# Editing a minibinder against a polyketide cyclase

The target is a polyketide cyclase from Actinomycetes.

Target sequence: MHATATATVAAPASRVWEVLSDYEGMSSWAPGLKITVVRPGAPEPNGVGAQRRIQAVPGMAPLVEEITVFDPDHRLSYRGVSGIPFRNYVGDVVLAPAGSGTQVSYTVSADNRLPGVASVLANVLLFGLKRAVKKAG

Starting binder sequence: VSEKKSERRSFLLAQAIYNYIVAAALVEKNTSDKESILKLLDEAEETLDKAIELLKDDDDDDDDREFASFLSRNFRSFIKSLREKVAA

Modelled complex:
């Protein structure tokens, strides 16, 4: 399964990146969502090799993701490590300047065959990011 | 927007997604318990519809309107389509 959601965010890419790369701050734009960096990356603490623990759904075990691409203002990618009910789960977020704003492409992929799941996840995650950027501004 | 309404909306949406994913996984595994799958899909649609109503009540924001449209047209359609396959 593979899906990409695309939207334009009314903020510069550097602003979108600040929100996107502040994993522990995400609780401010998704109440009930708790994210903790359980292993820092290198050389950047939130960069490649960082692992973030996410508690998104009550009653569900926490899931852990590892950052695999950390390109400030341009791209963040991550993979599922544990607690994710998908095989080879990947999230990929690409930022491109679009006038005074930013075009965001949020791609979700996995080896599972679950109709519509990748599309729902990509769109929900992109919407969450858009709201977080607005709330932070 | 009240923080309480935003929190409730996020929780309802997460519940709808979780119930749909579990139902879809049970269908992928070809489980024989159709009644449990149909219950998960009914609950997913009910909680999704509540989340959509909170989006419409919250603000007349183009982003909220566009997202509510995606939920109504695409996500609800995925739930209904899977329900039809299971009930057949």
């Amino acid at each position: 399964m593979h899906a990409t959601a695309t939207a334009t965010v009314a903020a510069p890419a550097s602003r979108v990146w600040e929100v996107l790369s502040d994993y522990e701050g995400m609780s401010s734009w998704a109440p009930g969502l708790k994210i903790t960096v359980v292993r820092p990356g290198a050389p950047e603490p939130n960069g490649v090799g960082a692992q973030r623990r996410i508690q998104a759904v009550p009653g569900m075990a926490p899931l852990v993701e590892e950052i695999t691409v950390f390109d400030p203002d341009h791209r963040l990618s991550y993979r599922g490590v544990s607690g994710i009910p998908f095989r080879n789960y990947v999230g990929d977020v690409v930022l491109a300047p679009a006038g005074s704003g930013t075009q965001v492409s949020y791609t979700v992929s996995a080896d599972n065959r679950l109709p519509g799941v990748a599309s729902v996840l990509a769109n929900v995650l992109l919407f969450g990011l858009k709201r977080a950027v607005k709330k932070a501004g | 927007v009240s923080e309480k309404k935003s929190e409730r909306r996020s929780f309802l949406l997460a519940q709808a997604i979780y119930n749909y994913i579990v139902a879809a996984a049970l269908v992928e595994k070809n489980t024989s318990d159709k009644e449990s799958i149909l219950k998960l899909l009914d609950e997913a649609e009910e909680t999704l519809d509540k989340a959509i109503e909170l989006l419409k009540d919250d603000d007349d924001d183009d982003d909220d309107r566009e997202f509510a449209s995606f939920l109504s047209r695409n996500f609800r359609s995925f739930i209904k389509s899977l329900r039809e396959k299971v009930a057949a």

All structures and outcomes here are computed rather than measured, with each effect drawn from a comparison of predicted interfaces.

## Trial 1: I21Y and F67I

Ile21, in the binder's first helix, rests against target Phe86 and Val117, while Phe67, in its third, meets target Val124 and Phe127. Together the edits are predicted to destabilize the complex greatly, and both are dropped. Tyr21 touches target Pro85, Phe86 and Leu114 but leaves Val117, and Ile67 trades Val124 for Asn123. Losing contact with both valines may weaken the hydrophobic fit, though neither edit can be singled out.

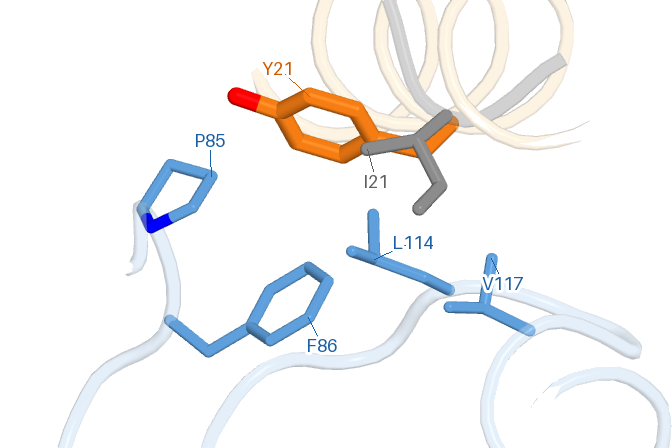
I21Y near target Pro85, Phe86, Leu114 and Val117, with the old side chain gray, the new one orange and target residues blue. Throughout, dashed lines are the polar contacts of just the one model drawn; some don't hold up in repeat predictions, and the text doesn't count them.

## Trial 2: Y20I and D61Q

The binder's first-helix Tyr20 hydrogen-bonds to the backbone of target Pro115 and touches Val117. Its loop residue Asp61 forms a salt bridge with target Lys134. Predicted affinity falls steeply, so the starting design stays. The edited binder cannot be placed reliably on the target, perhaps because isoleucine lacks the hydroxyl and glutamine the charge that those bonds require.

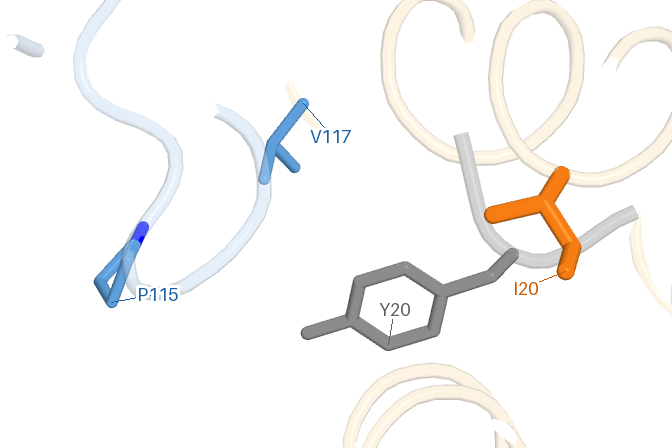
Y20I beside target Pro115 and Val117.

## Trial 3: Y20A and F67K

These edits replace two binder rings: Tyr20, at target Pro115 and Val117, and Phe67, at target Val124 and Phe127. The variant scores far below the start and is discarded. Its position is too uncertain to assign contacts. Plausibly, alanine leaves a gap while lysine brings a charge onto a nonpolar patch.

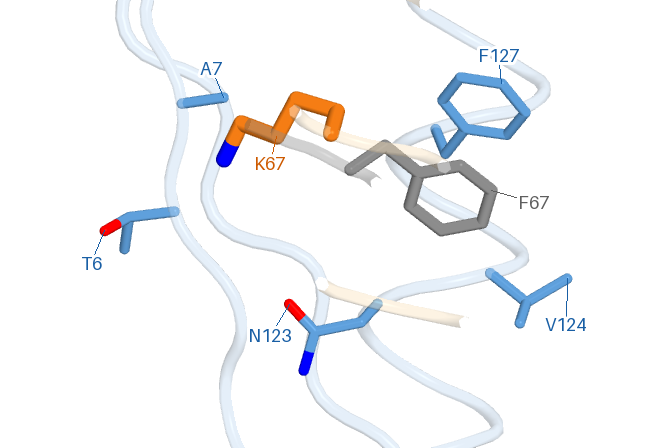
F67K with target Thr6, Ala7, Asn123, Val124 and Phe127.

## Trial 4: V22E and F70W

Binder Val22, in the first helix, has no consistent target contact, whereas Phe70, in the third, lies against target Val120 and Asn123. The pair is predicted to stabilize the complex, and both edits enter the best design so far. Trp70 keeps those neighbors and adds target Ser119, while binder Phe11 gains target Val57. The broader ring probably covers more of the target's helix. Glu22 finds no partner, but an indirect contribution cannot be excluded.

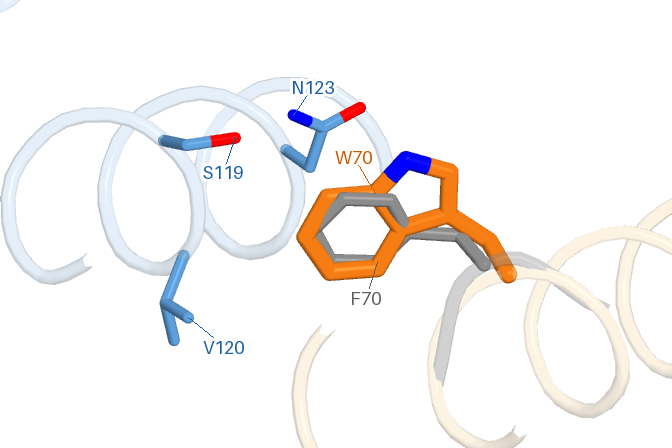
F70W beside target Ser119, Val120 and Asn123.

## Trial 5: K29E

This edit reverses the charge of binder Lys29, a first-helix residue with no lasting hold on the target. Predicted affinity is essentially unchanged, and lysine stays. Glu29 does not engage the target either, which likely explains the indifference.

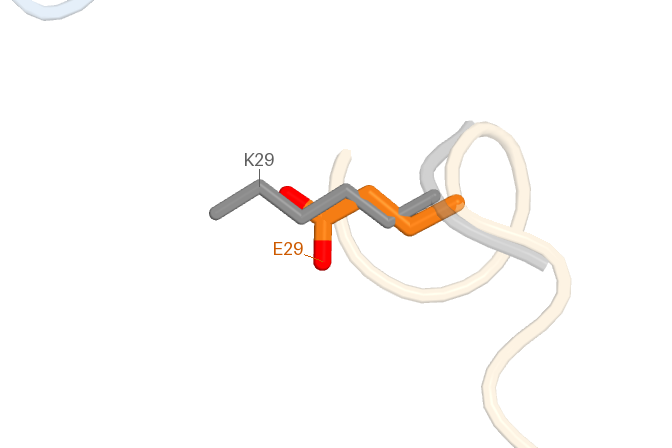
K29E, with no target residue near enough to draw.

## Trial 6: I17L and D64Y

Binder Ile17, in the first helix, touches target Val120 and Val124, and Asp64, in the third, pairs its charge with target Arg131. The result scores about level with the best design so far and is not kept.

Leu17 exchanges target Val124 for Leu121. Tyr64 lies against target Phe127 and Arg131, hydrogen-bonding to the latter. Binder Asp63 gains a salt bridge to that arginine but loses its packing against target Lys130, and binder Arg9 is no longer close to target Arg131. These exchanges may roughly cancel.

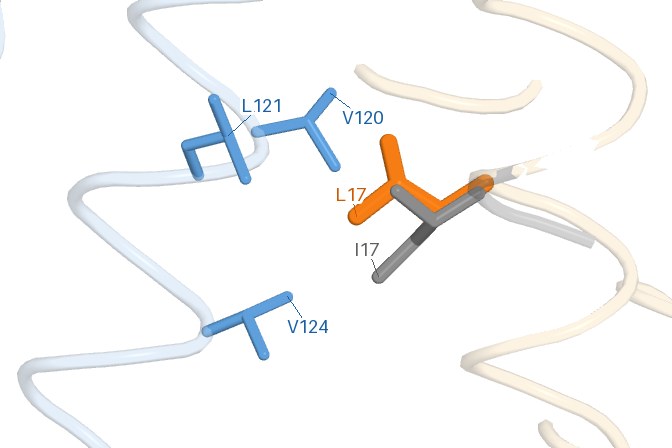
I17L among target Val120, Leu121 and Val124.

## Trial 7: F67M

Methionine replaces binder Phe67, whose ring spans target Val124 and Phe127. The edit is computed to be about neutral, and phenylalanine remains. Met67 holds only Phe127, suggesting that a flexible hydrophobic chain can stand in for the ring even without reaching Val124.

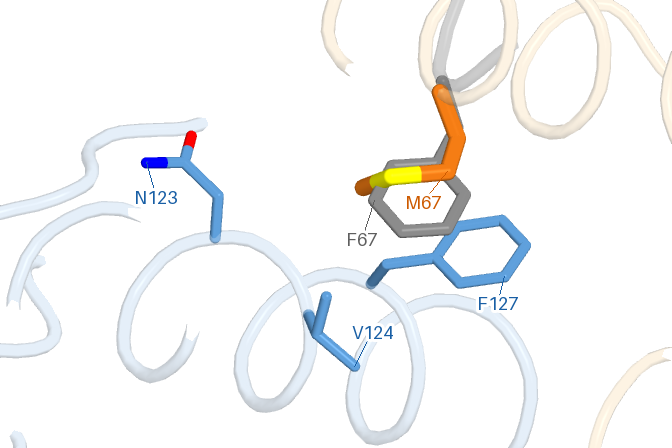
F67M near target Asn123, Val124 and Phe127.

## Trial 8: R9Q and D59W

Arg9, in the binder's first helix, sits near another positive charge, target Arg131. Binder Asp59, in a loop, has no regular target partner. Predicted affinity hardly moves, so neither edit is adopted. Gln9 hydrogen-bonds to target Arg131, while Trp59 remains unengaged. Replacing repulsion with a hydrogen bond looks helpful, and the contacts do not explain the lack of gain.

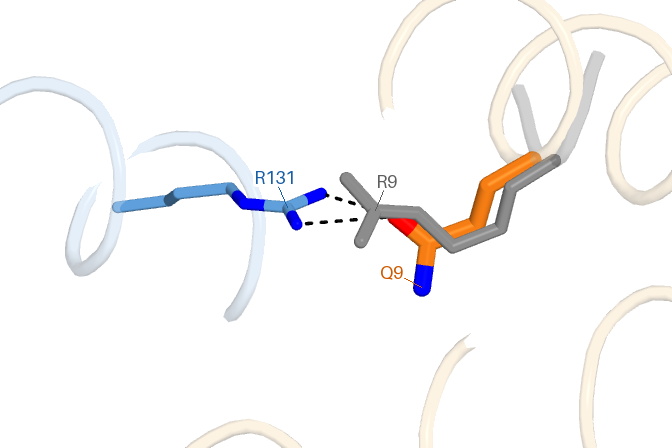
R9Q beside target Arg131.

## Trial 9: Y20F and F67M

Binder Tyr20 loses the hydroxyl that bonds to the backbone of target Pro115, and Phe67, on target Val124 and Phe127, again becomes methionine. This is a poorer predicted binder, and it is set aside.

Phe20 retains target Val117 without the hydrogen bond, and Met67 touches only target Phe127. Binder Ile21 gains target Pro85 and Leu121, binder Ala25 also reaches Pro85, and binder Ala24 loses target Leu114. Because F67M alone is about neutral, the missing hydroxyl is the likely cause.

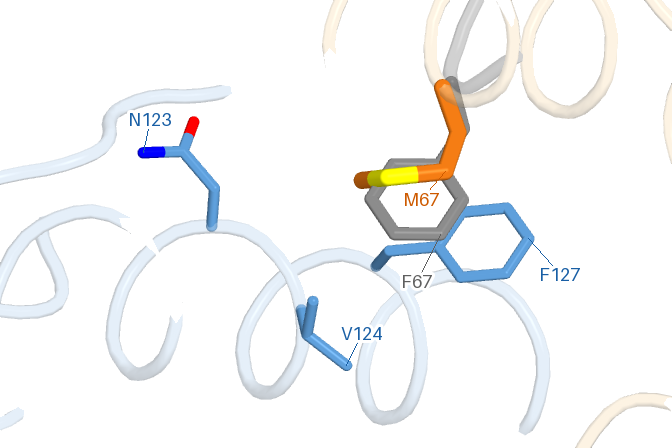
F67M with target Asn123, Val124 and Phe127.

## Trial 10: D59E and F75V

Binder Asp59 makes no persistent contact from its loop, while Phe75, in the third helix, leans on target Val120. The combination is computed to be strongly unfavorable and is rejected.

Glu59 remains free of the target, and Val75 still touches Val120. Binder Leu13 loses target Val124, although binder Glu28 gains bonds to target Arg87 and Asn112. Valine is smaller and less suited to helices than phenylalanine, so it may support this face poorly, but the edits are not tested separately.

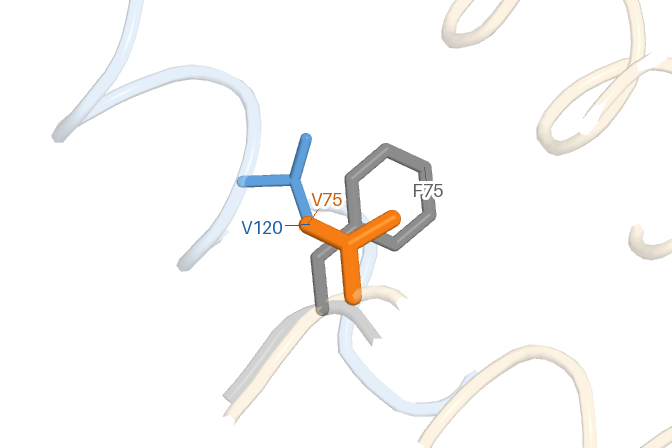
F75V beside target Val120.

## Trial 11: I21T and F78I

Binder Ile21 meets target Phe86 and Val117, and Phe78, in the third helix, covers target Gly116, Ser119 and Val120. Predicted affinity falls, and both original residues stay. Of those target partners, Thr21 keeps only Phe86 and Ile78 only Gly116. Both smaller side chains appear to leave surface uncovered, and either could account for the loss.

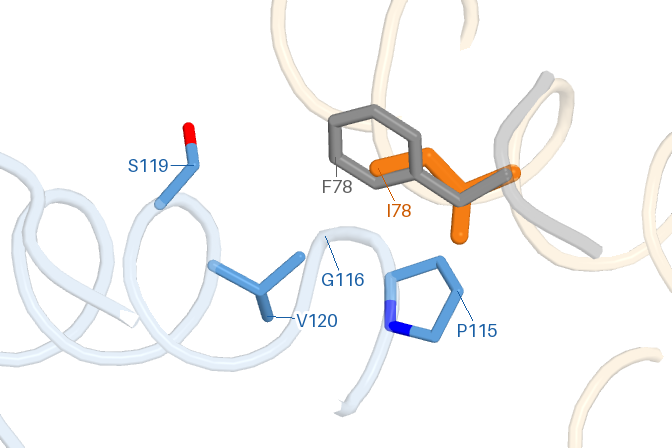
F78I near target Pro115, Gly116, Ser119 and Val120.

## Trial 12: R65K and F78Y

In the binder's third helix, Arg65 lacks a stable target contact, and Phe78 lies over target Gly116, Ser119 and Val120. The variant scores much like the best design so far and is not carried forward. Lys65 adds no contact, while Tyr78 keeps target Gly116 and Val120. Preserving the ring probably preserves most of the fit.

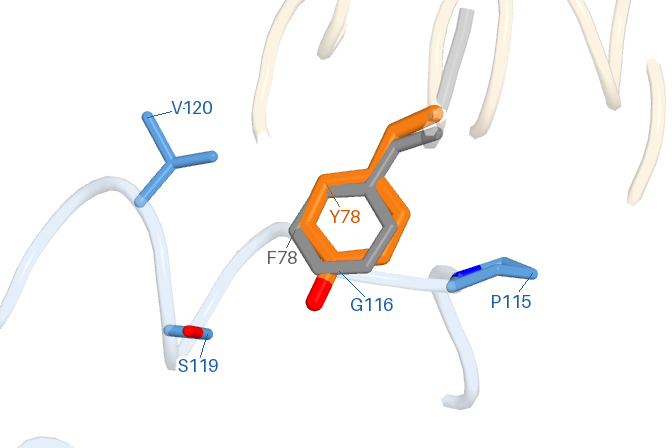
F78Y near target Pro115, Gly116, Ser119 and Val120.

## Trial 13: A25L

Ala25, in the binder's first helix, only grazes target Leu114. Leucine here is computed to be favorable and joins V22E and F70W in the best design so far.

Leu25 nestles against target Pro85 and Leu114, apparently filling nonpolar space between two loops. Binder Glu28 also gains a salt bridge to target Arg87, plus a hydrogen bond and close contact with Asn112. The same two bonds appear in trial 10, so they do not ensure a predicted gain.

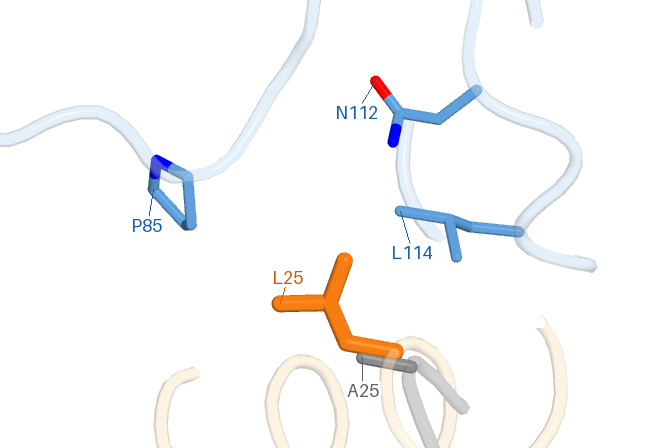
A25L among target Pro85, Asn112 and Leu114.

## Trial 14: E28Y

From the first helix, binder Glu28 now bonds with target Arg87, Asn112 and the backbone of Arg113, and touches Leu114. Tyrosine is predicted to destabilize the complex, so glutamate stays. Only the Leu114 contact survives, suggesting that a bulky neutral ring cannot replace the carboxylate in this polar network.

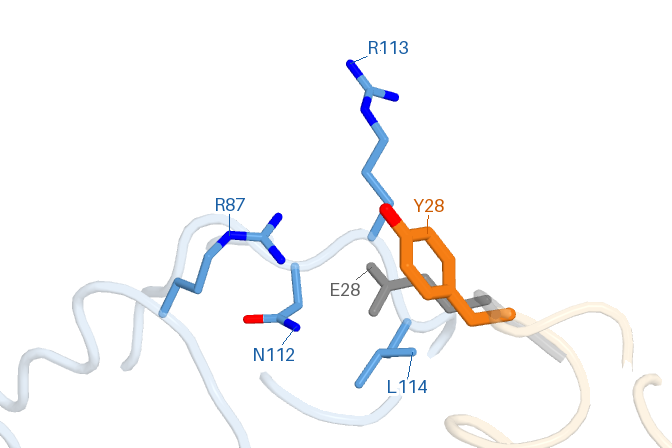
E28Y with target Arg87, Asn112, Arg113 and Leu114.

## Trial 15: K29E

Binder Lys29, still without a regular target partner, is edited again with Leu25 present. There is no appreciable change in predicted affinity, and the edit is left out. Glu29 again makes no consistent contact, so either charge seems acceptable.

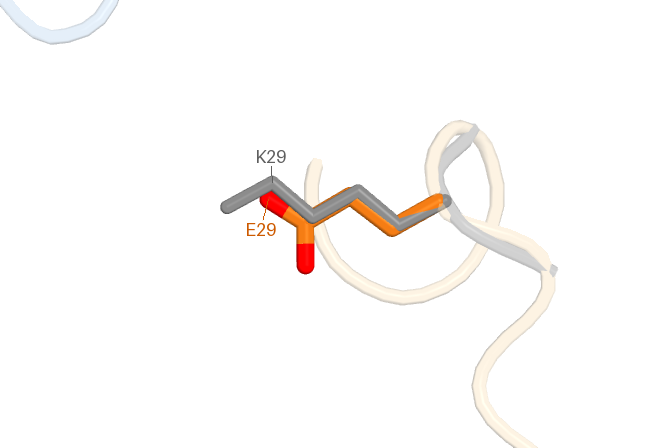
K29E, with no target residue within drawing range.

## Trial 16: E7R and A14F

In the binder's first helix, Glu7 touches target Pro31 and Ala14 just brushes target Val57. The variant is a comparable predicted binder and is not retained. Arg7 keeps target Pro31, Phe14 settles against target Val57, and binder Phe11 gains target Pro58. The contacts leave unexplained why this extra packing brings no benefit.

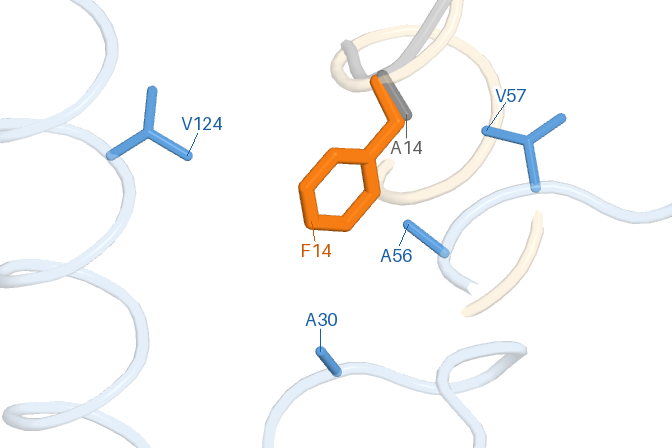
A14F with target Ala30, Ala56, Val57 and Val124.

## What the predictions favor

The best design overall carries V22E, F70W and A25L. It scores far above the start, and its interface is modelled with confidence.

Final binder sequence: VSEKKSERRSFLLAQAIYNYIEAALLVEKNTSDKESILKLLDEAEETLDKAIELLKDDDDDDDDREFASWLSRNFRSFIKSLREKVAA

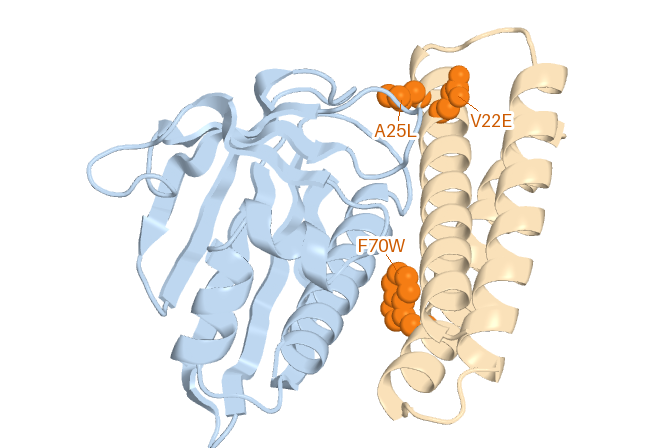
The final complex, with the target pale blue, the binder pale orange and side chains that differ from the start as orange spheres.

The predictions favor a broad hydrophobic face, formed mainly by the binder's first and third helices, against target Val117, Val120, Val124 and Phe127. Its preferred residues include Ile21, Trp70, Phe75 and an aromatic ring at 78, though that evidence comes from paired edits. Binder position 17 appears to accept isoleucine or leucine, and 67 phenylalanine or methionine.

At the target's loops, the predictions favor binder Tyr20 for its hydrogen bond to the Pro115 backbone, Leu25 for its fit against Pro85 and Leu114, and Glu28 for its bonds to Arg87, Asn112 and Arg113. Binder Asp61, Asp63 and Asp64 complement target Lys134, Lys130 and Arg131, although Asp64 seems replaceable.

Edits tried at binder positions 7, 9, 14, 29 and 65 bring no predicted gain. The changes to avoid are removing the polar groups at 20 or 28 and, judging from paired edits, shrinking 75 or 78, placing tyrosine or threonine at 21, or placing isoleucine or lysine at 67.